# Minibinder mutations against a galactitol-specific phosphotransferase IIB component

Target, the galactitol-specific IIB component of a phosphotransferase system from the Terrabacteria group: MKIVAVCGMGIGTSVLLKMNAEKVLQDLGIDADIEAADIGVARGAAQTAEIVLTSEELAPEIGDVPAEVIVIENFFDLDEIHKKLSAAVR

Starting 64-residue minibinder: GKGPSEYSEEEFEEIVDAIIENDPENFEEEVDYIAKMMPPDQAELFKKIAERKAKEHGLLKLKG

Predicted complex (target, then binder):
């Protein structure tokens, strides 16, 4: 399973989102590859991804992709990420 | 040390390394933004690591 994490602030916040999603996936017992990307890279990476984790601001910039686009409102809220990822990977 | 749901030094180093490699021109802005989202003690540690890594790479700013 491939997941792309992208944030509009920059690559540092994208990596932070990736790390939090990894903690959630470990808790869920799911093995996935998460790639942190900026918006310029994310559109290409999303073409081969199953899930895109992004901010509300950037979701329209992702465009039409085969992946399920999930908006995370608070990247530090592990409960939000857990809830949304568990629903997507059922 | 590391507590539940807290970041380790290695995790902070990974974030800082990514910024340095991919967007060094915005290093200070990204570090400040990320630090504001953390509790004060984690923010302080993150900034220390960011300053150390920036000095090691000869990047930015504060001439000592």
């Amino acid at each position: 399973m491939k997941i792309v994490a992208v944030c509009g602030m920059g690559i540092g916040t994208s990596v932070l989102l990736k790390m939090n999603a990894e903690k959630v996936l470990q808790d869920l017992g799911i093995d996935a590859d998460i790639e942190a990307a900026d918006i310029g890279v994310a559109r290409g990476a999303a073409q081969t991804a199953e899930i895109v984790l992004t901010s509300e601001e950037l979701a329209p910039e992702i465009g039409d992709v085969p992946a399920e686009v999930i908006v995370i409102e608070n990247f530090f809220d592990l409960d939000e990420i857990h809830k949304k990822l568990s629903a997507a990977v059922r | 040390g590391k507590g539940p749901s807290e970041y380790s030094e290695e995790e902070f180093e990974e974030i800082v390394d990514a910024i340095i490699e991919n967007d060094p021109e915005n290093f200070e802005e990204e570090v400040d933004y990320i630090a504001k989202m953390m509790p004060p003690d984690q923010a302080e540690l993150f900034k220390k690591i960011a300053e150390r890594k920036a000095k090691e790479h000869g990047l930015l700013k504060l001439k000592g």

The site comprised the target's M9–G10 loop, the helix running from I11 through L16, M19, N20 and K23 to D27, and a patch spanning N74 to H82. At the start, binder helix 1 lay along the target helix, helix 2 covered target M9 to T13, and binder Y7, M37 and M38 met target F76.

All structures were computed, and every verdict on binding is a prediction from a modeled interface score, not a measurement. Each variant was compared with the baseline, the best design up to that point.

## E14L and E30K

With E14L and E30K together, the first variant was far inferior by the score. In the baseline, binder E14 formed a salt bridge with target K18 and touched M19, while binder E30 sat against target G10 and hydrogen-bonded to the G12 backbone. The variant could not be placed reliably on the target, and this comparison alone could not divide the blame.

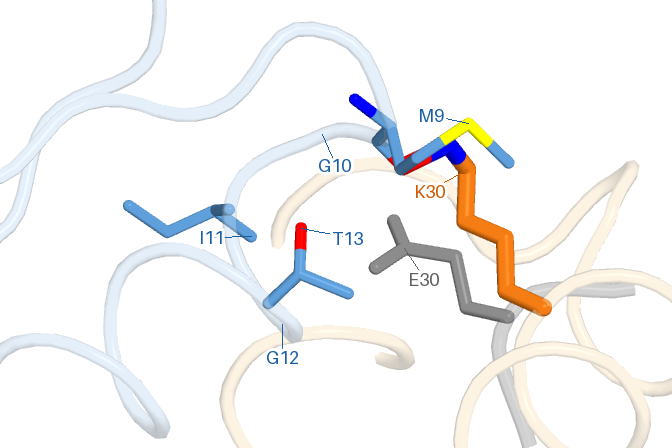
E30K near target M9 to T13, with the old side chain gray, the new one orange and target residues blue. Each close-up shows one of several predicted models, with close polar atoms joined by dashes; only those that persist from model to model count as bonds in the text.

## G3Y

G3Y left the score essentially unchanged. Position 3 lay in the binder's N-terminal loop, where neither glycine nor tyrosine kept a lasting contact with the target, so the added ring apparently had no partner.

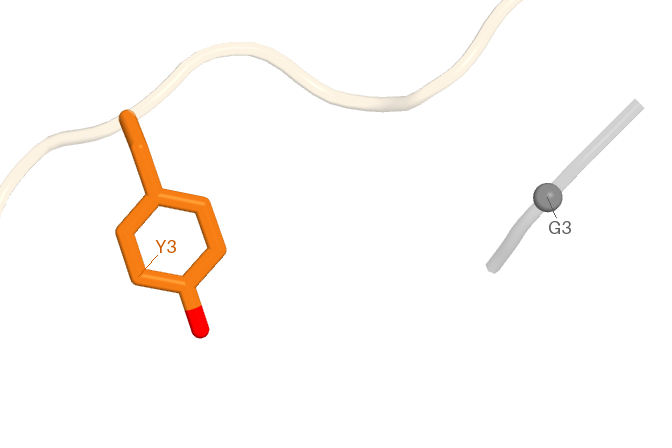
G3Y, with the old binder laid onto the new pose and no target residue close enough to draw.

## E30K

On its own, E30K was far inferior by the score. Again no trustworthy pose emerged. Binder E30, in helix 2, faced the start of a target helix, where exposed backbone NH groups generally welcome a carboxylate. Lysine reversed the charge and could not accept their hydrogen bonds, a likely reason for the drop.

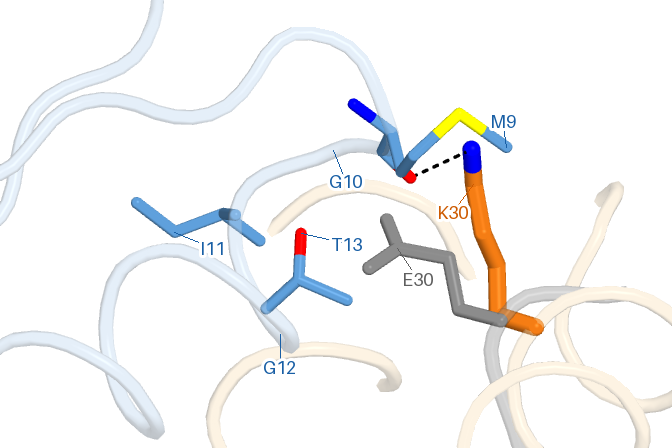
E30K beside target G10, G12 and T13.

## S5N

The score hardly moved with S5N. In the binder's N-terminal loop, serine had only grazed target K23 and L78, and asparagine grazed just L78. Neither polar side chain was really engaged.

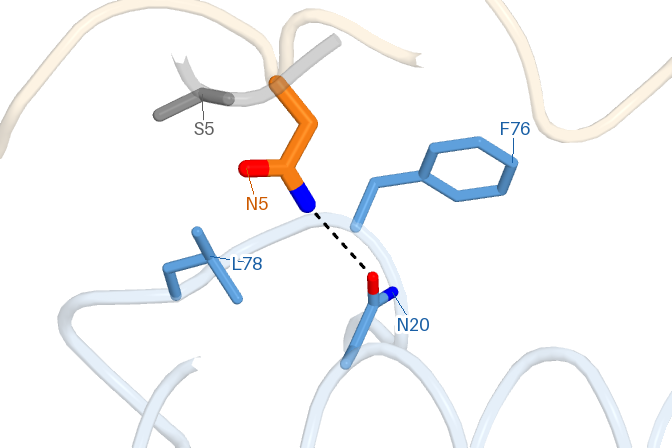
S5N with target N20, F76 and L78.

## N22M

N22M came out level with the baseline. Asparagine and methionine both rested against target I11 from binder helix 1. A nonpolar side chain might seem a better match for isoleucine, but it reached no new partner.

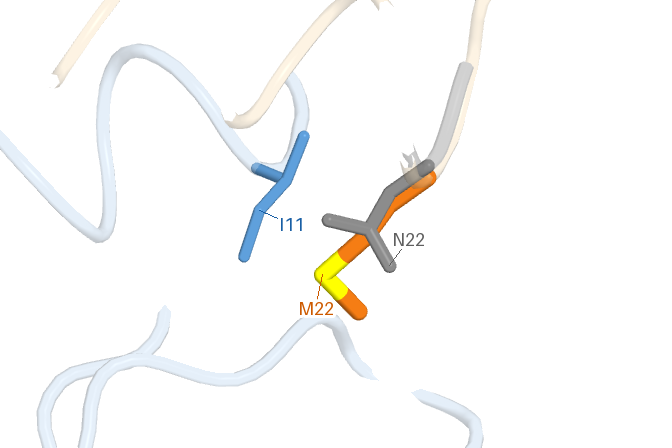
N22M next to target I11.

## E30G and M37Q

The pair E30G and M37Q proved inferior by the score. Glycine removed the carboxylate that bonded to the target's G12 backbone and may have loosened binder helix 2. Glutamine put a polar group where methionine had lain against target F76. Either could have hurt, and the pose was too uncertain to show new contacts.

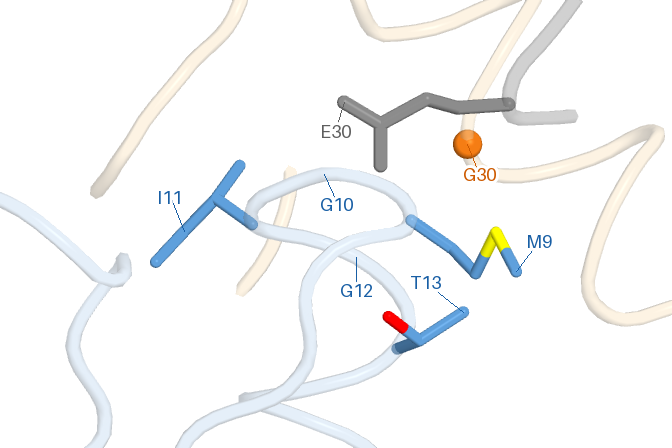
E30G near target G10, G12 and T13.

## E30W and Y33M

Combining E30W with Y33M gave a variant far inferior by the score. Its placement on the target was unreliable. Tryptophan offered bulk but no carboxylate for the target backbone, and methionine replaced the helix 2 ring that had covered target M9 and T13. The loss of binder E30 was a plausible cause, though not isolated here.

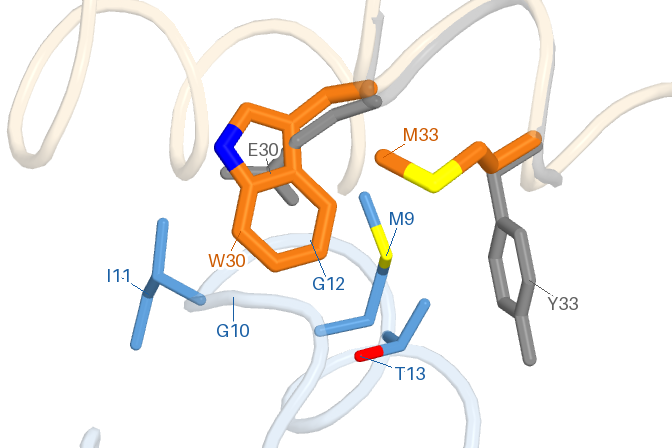
E30W and Y33M, laid onto the earlier design's pose, with target M9 to T13.

## E14L and Y33M

E14L with Y33M scored about the same as the baseline. Binder L14 gave up the salt bridge to target K18 but still touched M19, and binder M33 kept target M9 while losing T13. Binder E30 gained a hydrogen bond to the target's I11 backbone. That both mutations were tolerated here pointed further to position 30 as the source of the earlier drops.

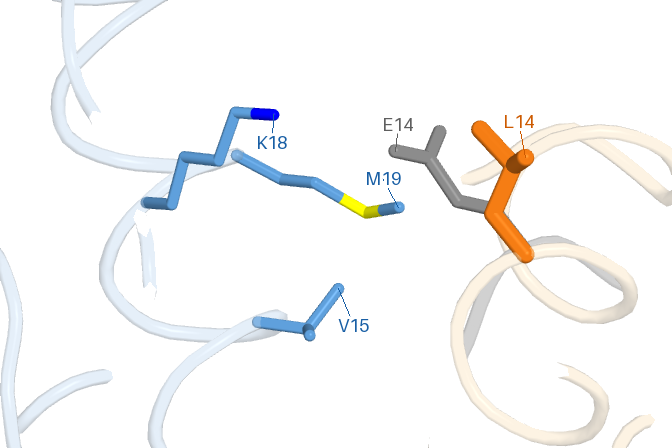
E14L with target V15, K18 and M19.

## E29Y

E29Y made no appreciable difference to the score. Tyrosine leaned on target M9 from binder helix 2, just as glutamate had. Unlike its neighbor E30, this acid appeared replaceable. The starting design was still the baseline.

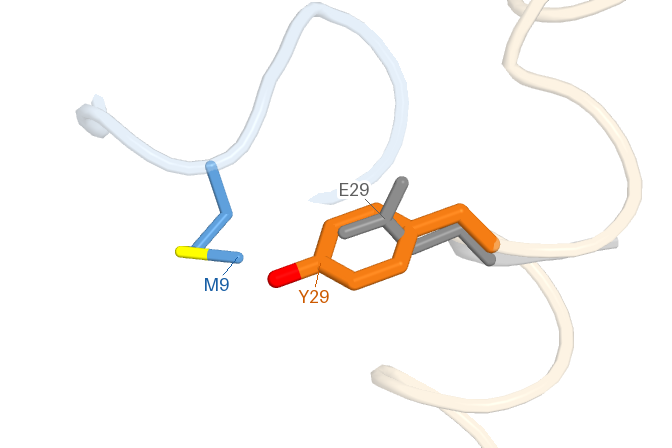
E29Y against target M9.

## Y7M

Y7M was superior by the score and became the baseline. Tyrosine, in the binder's N-terminal loop, had contacted target L16, N20 and F76 and hydrogen-bonded to N20. Methionine gave up N20 and nestled among target L16, M19 and F76, nonpolar partners suited to a flexible hydrophobic chain.

The loop also gained backbone hydrogen bonds, from binder G3 to target L78 and D79 and from binder S5 to target F76. Removing the rigid ring may have let it settle against the target.

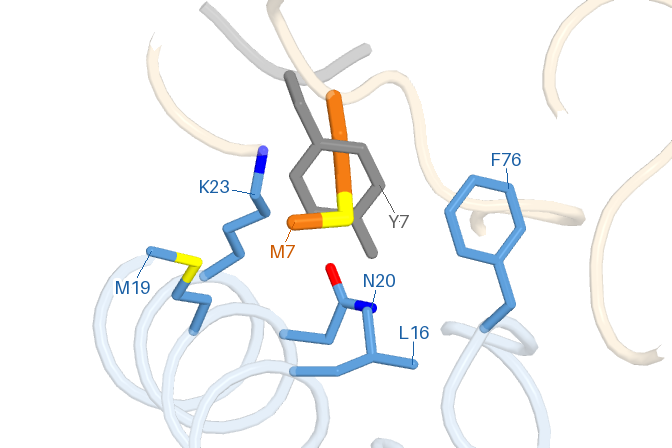
Y7M among target L16, M19, N20, K23 and F76.

## Y33W and M38Y

Introducing Y33W and M38Y made the design inferior by the score. Binder W33 kept the tyrosine's partners, target M9 and T13. Binder Y38, in the loop after helix 2, kept target F76 and added L16. However, binder M7 lost both L16 and F76, and binder E30 no longer pressed against target G12. The larger rings may have crowded out useful contacts, though their effects were not separated.

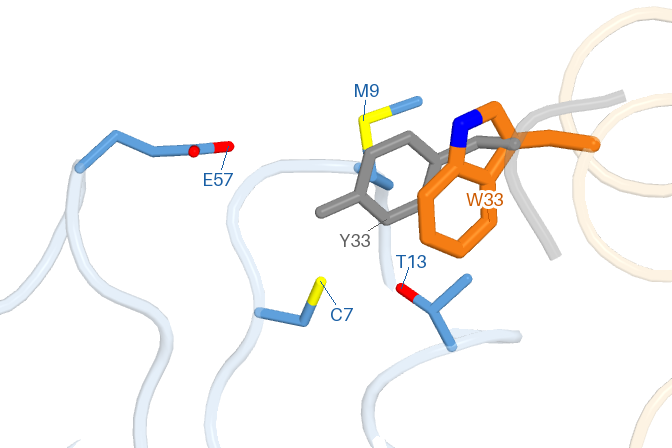
Y33W with target C7, M9, T13 and E57.

## G1S and S5N

G1S plus S5N tied with the baseline. Position 1 lost its faint contact with target D79. Binder S5 had hydrogen-bonded to target N20 and the F76 backbone, whereas N5 bonded to the L78 backbone and still touched F76. Binder G3 lost its bonds to target L78 and D79, and binder E30 its bond to target T13. The contacts did not explain why these losses left the score steady.

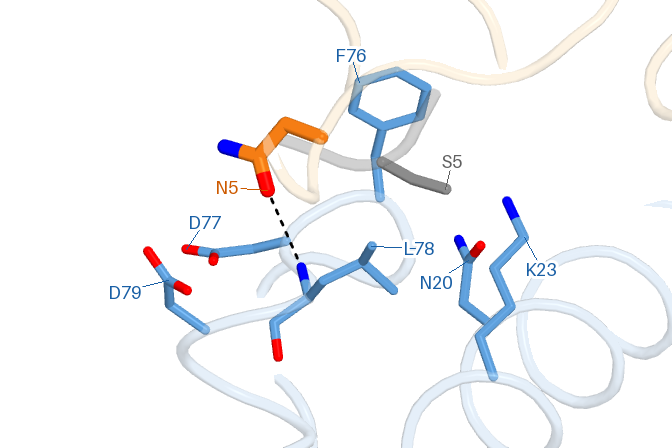
S5N with target N20, K23 and F76 to D79.

## G1S and G3Y

Together, G1S and G3Y were superior by the score, and both were carried forward. Serine 1, like glycine, only brushed target D79. Binder Y3 lay against target L78, D79 and H82 and hydrogen-bonded to D27 and H82, keeping the backbone bond to D79 but not that to L78. Binder S5 traded its bond with target N20 for one to the L78 backbone.

The contacts suggested a larger role for tyrosine, although G1S was never tested alone. G3Y had been neutral earlier, so it may have needed the loop placement that came with M7.

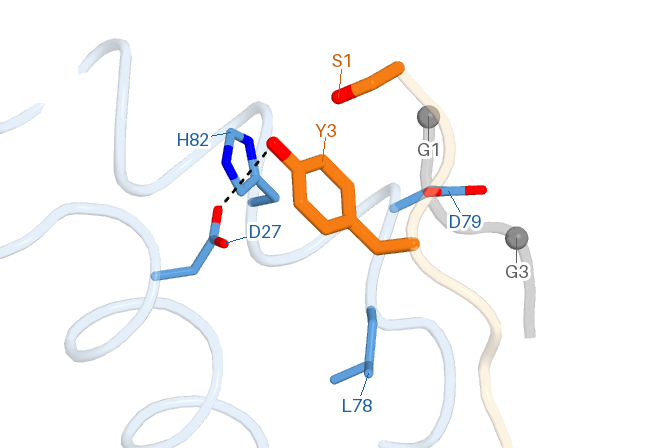
G3Y and G1S, with the old binder laid onto the new pose, near target D27, L78, D79 and H82.

## S5N

In this background, S5N was superior by the score and joined the baseline. Serine had bonded to the backbone of target F76 and L78. Asparagine kept the F76 bond, touched both residues, and added hydrogen bonds to target N20 and K23, as suits an amide that both donates and accepts. Binder I34 gained target L16, while binder Y3 lost its bond to target D27 and binder M7 left target M19.

Both earlier S5N variants had glycine at position 3, suggesting that asparagine helped once Y3 held the loop in place.

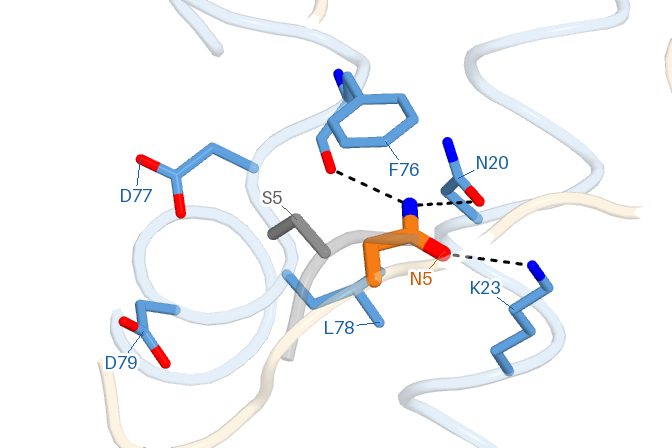
S5N near target N20, K23, F76 and L78.

## Y3R

By the score, Y3R was far inferior. Tyrosine had covered target L78, D79 and H82, but arginine made no stable contact, despite the acidic residues nearby. Binder S1 and K2 lost their bonds to target D79, and binder N5 its bond to target N20, although binder M7 regained target M19. The ring appeared to anchor its neighbors too.

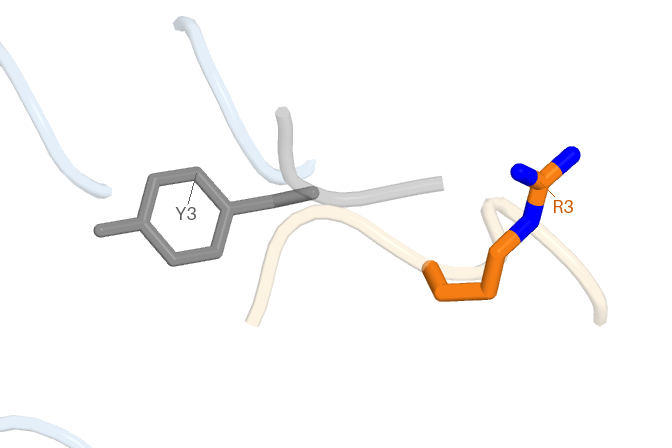
Y3R, with the old binder laid onto the new pose and no target residue near enough to show.

## P39K

P39K also turned out far inferior by the score. Proline, in the loop after binder helix 2, had rested on target F76, whereas lysine found no lasting partner. The N-terminal contacts shifted as well: binder K2 and Y3 gained interactions with target D27 but lost their backbone bonds to D79, and binder N5 lost its bond to target N20. Proline's rigidity and nonpolar ring may have supported the whole arrangement around F76.

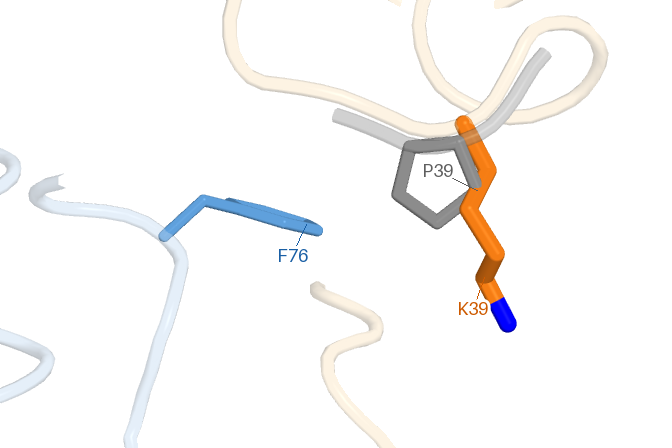
P39K beside target F76.

## The resulting design

The best design carried G1S, G3Y, S5N and Y7M, all in the N-terminal loop. It was far superior to the start by the score, and its interface was predicted with confidence.

Final sequence: SKYPNEMSEEEFEEIVDAIIENDPENFEEEVDYIAKMMPPDQAELFKKIAERKAKEHGLLKLKG

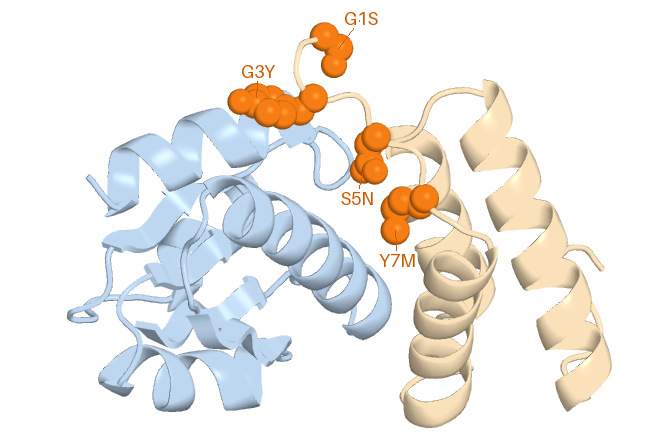
The final complex, with the target pale blue, the binder pale orange and side chains that differ from the start as orange spheres.

## What this target wants

The predictions favored glutamate at binder position 30, accepting hydrogen bonds from the target's G12 and T13 backbone. They also favored a closely fitted N-terminal loop: flexible, nonpolar M7 against target L16 and F76, aromatic Y3 over L78, D79 and H82, and the N5 amide reaching N20 and K23. The gains at positions 3 and 5 appeared only after Y7M, so a neutral mutation can be worth retesting when its neighbors change.

Binder M38 and P39 covered target F76, while I15, I19 and I34, never varied, supplied nonpolar contacts along the target helix. Positions 14, 22 and 29 tolerated the substitutions tried. The predictions argued against replacing E30, putting arginine at 3 or lysine at 39, and enlarging 33 and 38 together.